# Nanobody design against an Enterobacterales transglutaminase-like domain-containing protein

Target sequence: MTDQASIPVDTPVLALATDAYSSLKNILNDNGTSDTTGTCMFASLLVCEFAHRRGMSAAVRGGNGTDDGGIFNESGGHGHYWCEVSAGEMIFYIDIAAEQFGYPSFIIKNANDVSGWPRYIPGDQVTVDEHVRITLSGGIR

Starting nanobody, numbered sequentially along the chain: QLQLVESGGGLVQAGGSMRLSCAASRNIGDLVMGWHRQAPGKQRELVAKIFLERLYYADSVKGRFTISRDNTKNTVYLQMNSLKVEDTAVYYCAAYNPLRSDSYWGQGTQVTVSS

Structure prediction before any mutation:
């Protein structure tokens, strides 16, 4: 469920997040699971692809939840990945793997909104890009 | 669980073209799909891979080889143009499931480039 009451959401961004989340759930079901836990990097890459198909700029962001970015909530910082999407002049964070943190579905948050929980703080991008590269190179290098 | 079957290999003269196909027994849209090759006496090497919108090519094949896929047919292709004798190898289709950390390999198809 989106947080419609507290964050202005551009209709194309809502459609993007909704479609990517539905696709992720279908993929997980085909892989014999219903749980988005542990899928945040894959999920973020999927959002990036969906954004690019719609002509939006997008990038995977992430952090370790301690000293290099991450997702932050009332219980502290956590390691996580999410997608940053540009829609017009606005920048949004889209997280379709937030259920592990107690959220009911996906989260869309304006990147400039530092109020309230959760907070997304991008870590070092070179580190994020290297982790993506390593993960995608597993098993068939 | 996943079966990969390569086809399309054979004998071709240098400068020629060939297309390899890899048919998968399930949907491949969530997989890292790739082609590797192994020449006699050499180590197996990555030739190309595709995941979502991301493509990678070995330097030795850039501009000559193109990886593509058709998710509706569960098939990955390797278009090989401007073939050289050094492209002679057994070509393997490979898949990696990043959600499960599982790897799968086909049995390979021989490509022989003659001068």
């Amino acid at each position: 469920m989106t947080d419609q009451a507290s964050i202005p959401v551009d209709t194309p961004v809502l459609a993007l997040a909704t479609d990517a989340y539905s696709s992720l759930k279908n993929i997980l079901n085909d892989n014999g699971t219903s749980d988005t836990t542990g899928t945040c990097m894959f999920a973020s890459l999927l959002v990036c692809e969906f954004a690019h198909r719609r002509g939006m700029s997008a990038a995977v962001r992430g952090g370790n939840g301690t000293d290099d970015g991450g997702i932050f909530n009332e219980s502290g910082g956590h390691g996580h990945y999410w997608c940053e999407v540009s829609a017009g002049e606005m920048i949004f964070y889209i997280d379709i793997a937030a259920e592990q943190f107690g959220y009911p579905s996906f989260i869309i948050k304006n990147a400039n909104d530092v109020s309230g929980w959760p907070r997304y703080i991008p870590g070092d991008q070179v580190t994020v890009d290297e982790h993506v590269r390593i993960t995608l190179s597993g098993g068939i290098r | 669980q996943l079966q990969l079957v390569e086809s399309g290999g054979g004998l071709v003269q240098a400068g020629g073209s060939m297309r390899l196909s890899c048919a998968a027994s399930r949907n491949i849209g969530d997989l890292v799909m790739g082609w590797h090759r192994q020449a006699p006496g050499k180590q197996r090497e990555l030739v190309a891979k595709i995941f979502l919108e991301r493509l990678y090519y070995a330097d030795s094949v850039k501009g000559r080889f193109t990886i593509s896929r058709d998710n509706t047919k569960n098939t990955v292709y390797l278009q090989m143009n401007s073939l050289k004798v050094e492209d002679t190898a057994v070509y393997y289709c490979a898949a990696y499931n990043p959600l499960r950390s599982d790897s799968y390999w086909g049995q390979g198809t021989q490509v022989t480039v003659s001068s």

All structures and effects on binding below were computed, not measured.

## The loops around target F42 and N31

Trial 1 introduced L99M and S103Q into the starting design, which served as the template, and predicted affinity decreased. In CDR3, L99 had rested against target L28, T39 and F42, whereas methionine reached only F42, suggesting that a branched side chain fit this hydrophobic patch better. Q103 stayed against target G139 and added a hydrogen bond to the I140 backbone. Elsewhere, binder R26 and N27 gained hydrogen bonds, but K49 and N97 lost theirs and A94 came away from target I140.

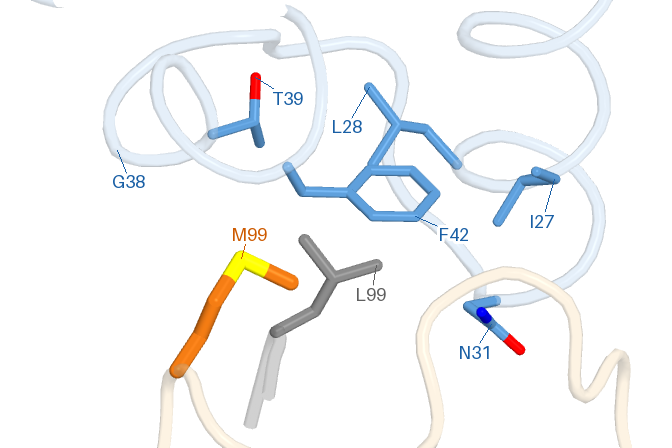
L99M beside target L28, T39 and F42, with the old side chain gray, the new one orange and target residues blue. Dashes in these pictures mark polar contacts in a single prediction; only those that persist from model to model count as bonds in the text.

Trial 2 combined D30I and L99G, which were predicted to destabilize the complex greatly. Binder D30, in CDR1, had touched target I27 and F42 and hydrogen-bonded to N31. Isoleucine cannot make that side-chain bond, and glycine leaves nothing to fill the space of L99. Either loss could have mattered, but the variant could not be placed reliably on the target.

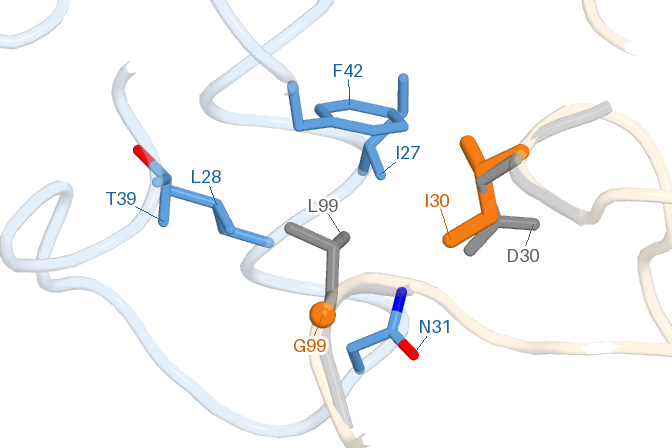
D30I and L99G laid onto the template's pose, near target I27, L28, N31 and F42.

With F51Y, R54F and N97Q in trial 3, predicted affinity fell sharply. In CDR2, F51 had nestled among target F42, L45 and L136, with R54 also against L45, while N97 in CDR3 bonded to target N31. A tyrosine hydroxyl may have been costly in such nonpolar surroundings, and the longer glutamine may have misplaced its amide. No dependable pose emerged to test these ideas or show what F54 did.

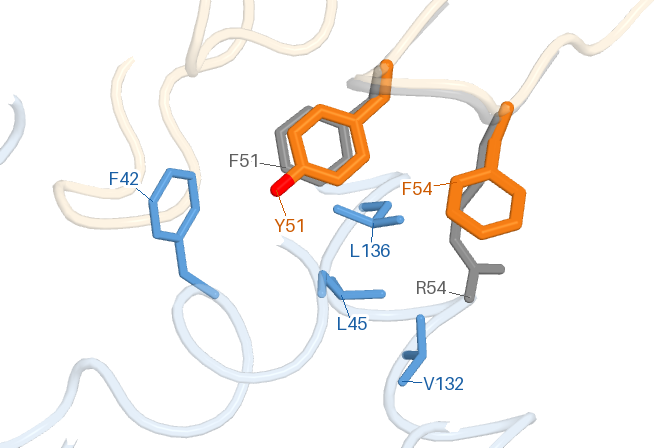
R54F and F51Y overlaid on the template's pose, with target F42, L45, V132 and L136.

Trial 4 changed CDR3 through A95I, P98I and L99V, and was predicted to be strongly destabilizing. A95 had only grazed target I140, while P98 and L99 both lay against target F42. The new side chains were all hydrophobic, yet the binding mode became uncertain. Their β-branching may have reshaped the loop, and valine may have lacked leucine's reach.

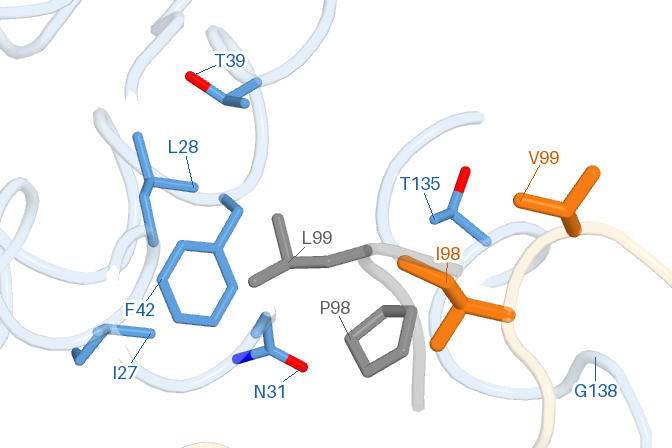
P98I and L99V on the template's pose, among target L28, T39, F42 and T135.

R26T and A95V, in trial 5, produced a large decrease in predicted affinity. R26 in CDR1 had merely brushed target N31, and A95 was similarly marginal at target I140. These faint contacts did not explain the result, and the variant had no trustworthy pose to inspect.

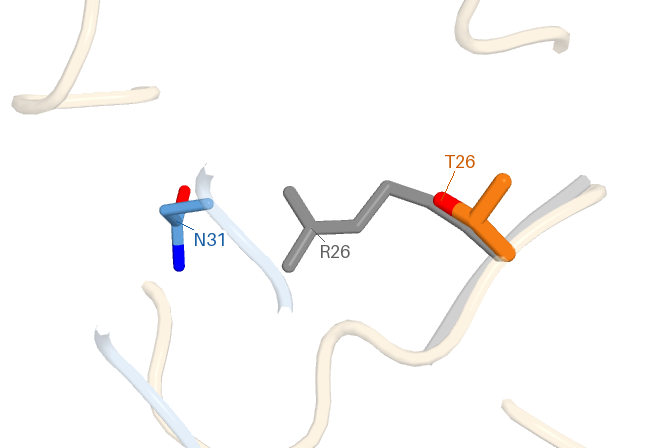
R26T superimposed on the template's pose beside target N31.

Trial 6 paired N97T with L99W and was predicted to destabilize the complex severely. The shorter threonine may have been unable to reproduce the bond from N97 to target N31, while tryptophan may have been too bulky for leucine's place against target L28, T39 and F42. The new contacts could not be established.

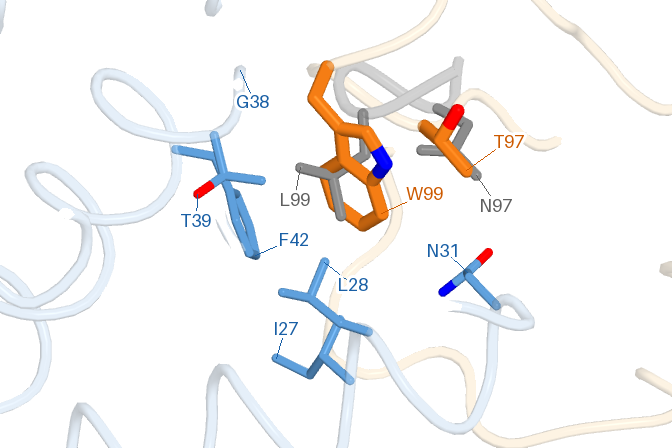
L99W and N97T with target L28, N31, T39 and F42.

## The flanks at target E49 and G138 to I140

In trial 7, R54D, Y96M and R100H lowered predicted affinity steeply. Y96 in CDR3 had covered target G138, G139 and I140, where glycines expose backbone on which a side chain can lie. R100 had bonded to the backbone of target N31, and R54 had leaned on target L45. Aspartate and histidine both lack arginine's long, flexible stem, which may have cost those contacts, although the variant's placement was too uncertain to tell.

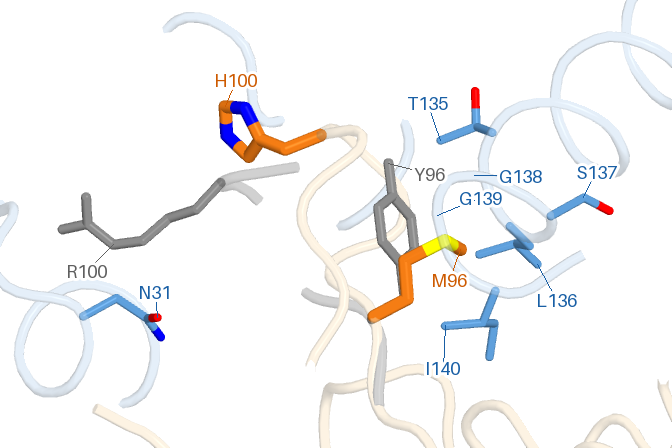
Y96M and R100H laid onto the template's pose, with target N31, G138, G139 and I140.

Trial 8 brought E53R, R54W and S103V, and a large predicted destabilization. E53 in CDR2 had sat against target E49 and hydrogen-bonded to H52. Arginine might seem a natural partner for E49, but this combination yielded no credible pose. Any benefit could have been outweighed by arginine's size, by tryptophan crowding target L45, or by valine replacing the small serine beside target G139.

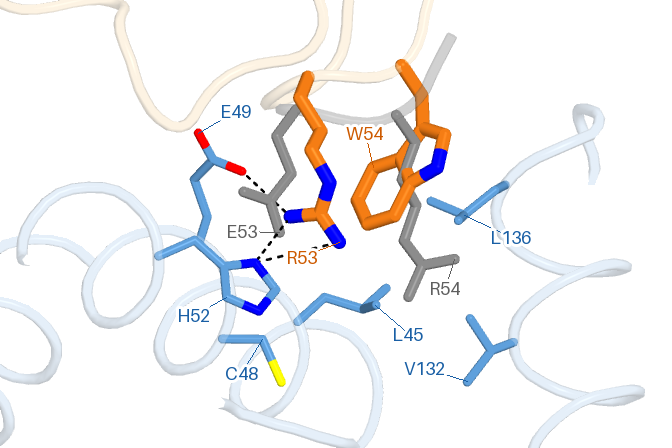
E53R and R54W near target L45, E49, H52 and L136.

E53G, L99I and S101D left predicted affinity essentially unchanged in trial 9, so the starting design remained the template. G53 gave up target H52 and scarcely reached E49, suggesting that the glutamate was dispensable. I99 held on to target L28 and F42 and exchanged T39 for N31, consistent with isoleucine being a workable substitute for leucine. Neither serine nor aspartate at binder position 101 made a lasting contact.

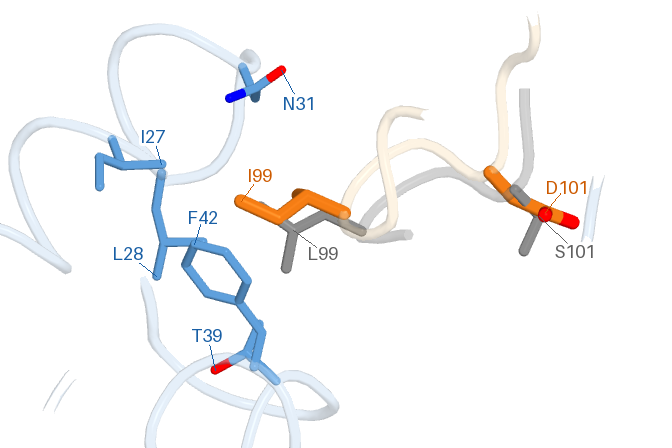
L99I and S101D, shown with target L28, N31, T39 and F42.

## The hydrophobic surface around target F42 and L136

Trial 10 tested D30Y and P98L, which were predicted to stabilize the complex. Y30 preserved the contacts with target I27 and F42 and the hydrogen bond to N31, and now also packed against N31. Unlike the isoleucine tried earlier, tyrosine offers a polar group as well as a broad nonpolar face. L98 reached target T135 and L136, whereas proline had touched F42. Better packing at either position could explain the gain, and both mutations entered the template.

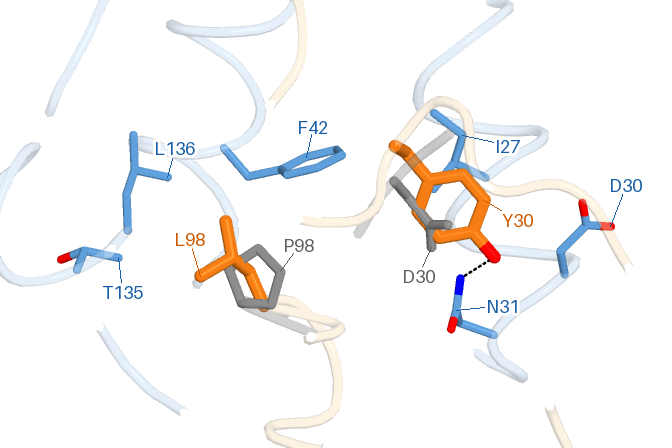
D30Y and P98L with target I27, N31, F42, T135 and L136.

In trial 11, M33W and F51T sharply decreased predicted affinity relative to this new template. Threonine was probably too small and polar to bridge target F42, L45 and L136 as F51 had. M33 in CDR1 had hardly touched target I140, so tryptophan there may instead have disturbed the nanobody's own packing. The variant's orientation on the target was unresolved.

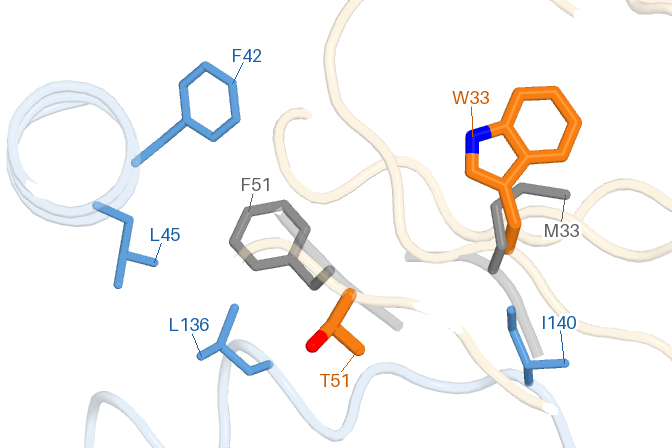
F51T and M33W beside target F42, L45, L136 and I140.

Trial 12, with E53S and L98D, was predicted to destabilize the complex greatly. In the template, E53 hydrogen-bonded to target H52 and, through the backbone, to E49, although this put like charges close together. Serine would remove that repulsion, but aspartate would put a charge where L98 had lain against target T135 and L136. Burying that charge was a plausible cause, though no reliable pose was available to confirm it.

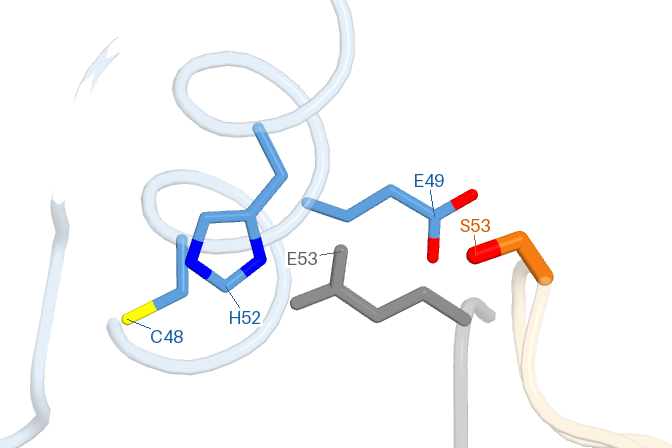
E53S next to target C48, E49 and H52.

## CDR2, CDR3 and the target's C-terminal tail

K49S and Y96H made little difference to predicted affinity in trial 13 and were not carried forward. In CDR2, S49 retained lysine's bond to the backbone of target L136 but lost the one to S137. H96 made no persistent contact where tyrosine had covered target G138 to I140, and framework H36 lost its bonds to the backbone of target I140 and R141. Binder V32 shifted from target I140 to L136, binder R54 also reached L136, and binder L46 met target S137. This new packing may have offset the losses.

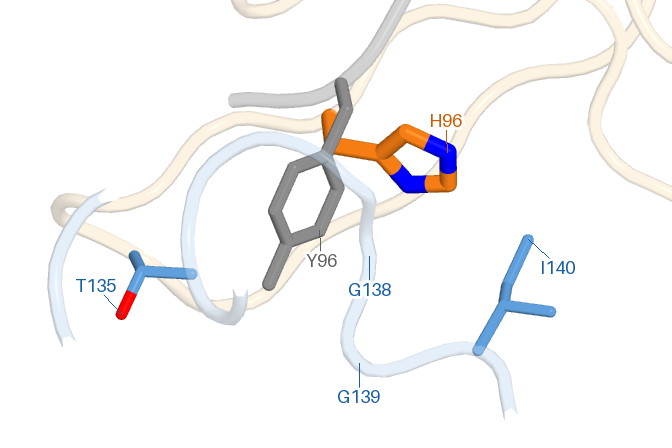
Y96H with target T135, G138, G139 and I140.

Trial 14 combined F51L with A94L, and predicted affinity decreased. L51 still touched target L136 but no longer F42 or L45, suggesting that the aromatic ring was needed to span the patch. In CDR3, L94 contacted target I140 just as alanine had. Binder V32 lost its contact with I140, and H36 its bonds to the target's tail. New packing of R54 against target V132 and L136 apparently did not compensate.

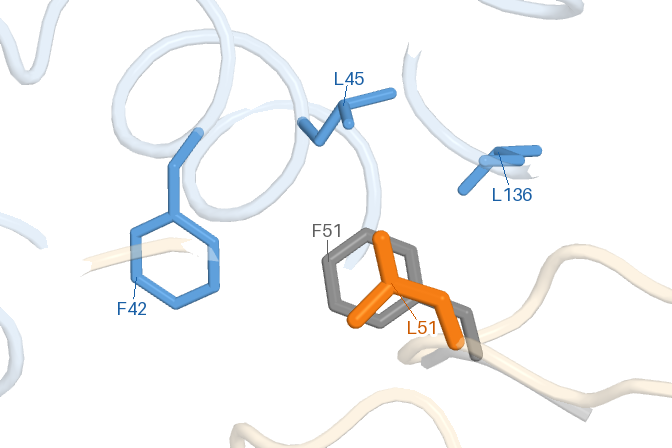
F51L among target F42, L45 and L136.

In trial 15, E53S, Y96L and L99I increased predicted affinity, and the variant became the template. S53 let go of target H52 but kept the backbone bond to E49 and added another hydrogen bond to it, replacing a likely repulsion with an attraction. Its acceptance here also pointed to L98D as the problem in trial 12. L96 lay against target G138 and I140, I99 against target L28, N31 and F42, and binder L98 picked up F42. Binder V32 and L52 lost packing on target I140 and L45, respectively, and H36 lost its bond to the I140 backbone. No single mutation could be credited with the net gain.

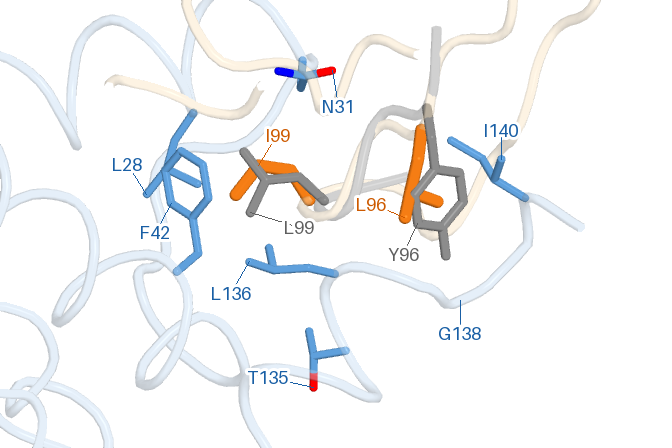
L99I and Y96L with target L28, N31, F42, G138 and I140.

Trial 16 added L52S and A95F to that template and was predicted to be strongly destabilizing. L52 in CDR2 had rested on target L46 and E49, and serine kept only E49, giving up a hydrophobic pairing of leucines. Binder position 95 had no sustained target contact before or after, so any harm from phenylalanine was presumably indirect, perhaps through the shape of CDR3.

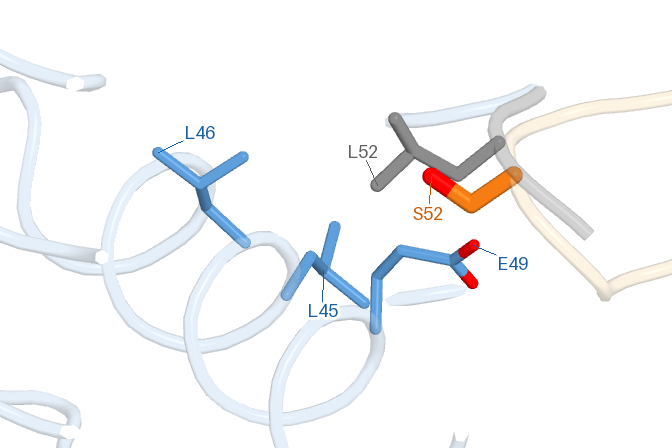
L52S beside target L45, L46 and E49.

With S53H, N97L and I99S in trial 17, predicted affinity dropped steeply. Leucine could not supply the side-chain bond that N97 made to target N31, and serine offered little to the nonpolar target residues L28 and F42. Histidine may also have fit poorly where S53 bonded to target E49. These explanations rested on the old contacts, since the variant found no convincing placement.

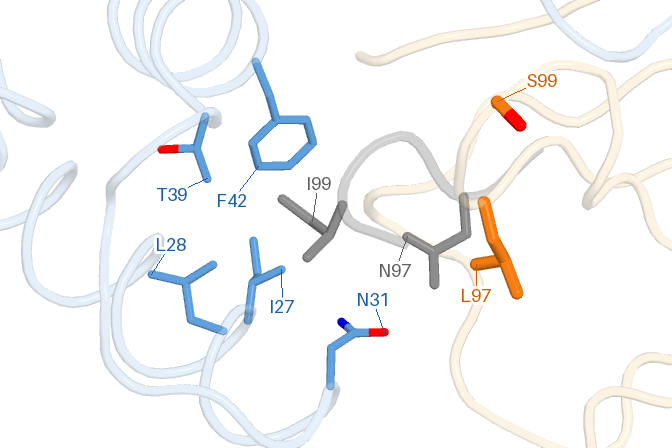
I99S and N97L overlaid on the template's pose, near target L28, N31 and F42.

## The whole interface

The best design came from trial 15 and carried D30Y, E53S, Y96L, P98L and L99I. Its predicted affinity was far higher than that of the starting design, and its interface was modelled with confidence.

Final sequence: QLQLVESGGGLVQAGGSMRLSCAASRNIGYLVMGWHRQAPGKQRELVAKIFLSRLYYADSVKGRFTISRDNTKNTVYLQMNSLKVEDTAVYYCAALNLIRSDSYWGQGTQVTVSS

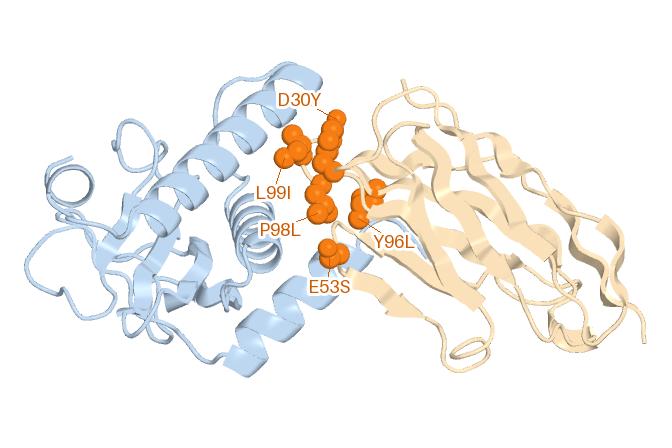
The final complex, with the target pale blue, the binder pale orange and side chains that differ from the start as orange spheres.

The predictions favored a binder that surrounded target F42 with well-fitted hydrophobic side chains. These were a phenylalanine at binder position 51 that also spanned target L45 and L136, a leucine at 98, and a leucine or isoleucine at 99 reaching target L28. Leucine at 52 extended this surface to target L46.

At the edges, the predictions favored neutral hydrogen-bonding side chains: Y30 and N97 for target N31, and the small S53 for target E49. The target's tail was met by binder H36, L96 and W105 around I140, and by K49 at L136 and S137, although positions 49 and 96 tolerated some change.

The predictions disfavored variants with a charge at binder position 98, a smaller or more polar residue at 51 or 52, or a small, unbranched or very bulky residue at 99. Every variant that enlarged A95 or replaced R54 or N97 also had much lower predicted affinity. Because mutations were always tried in combination, each of these position-by-position preferences remains an inference.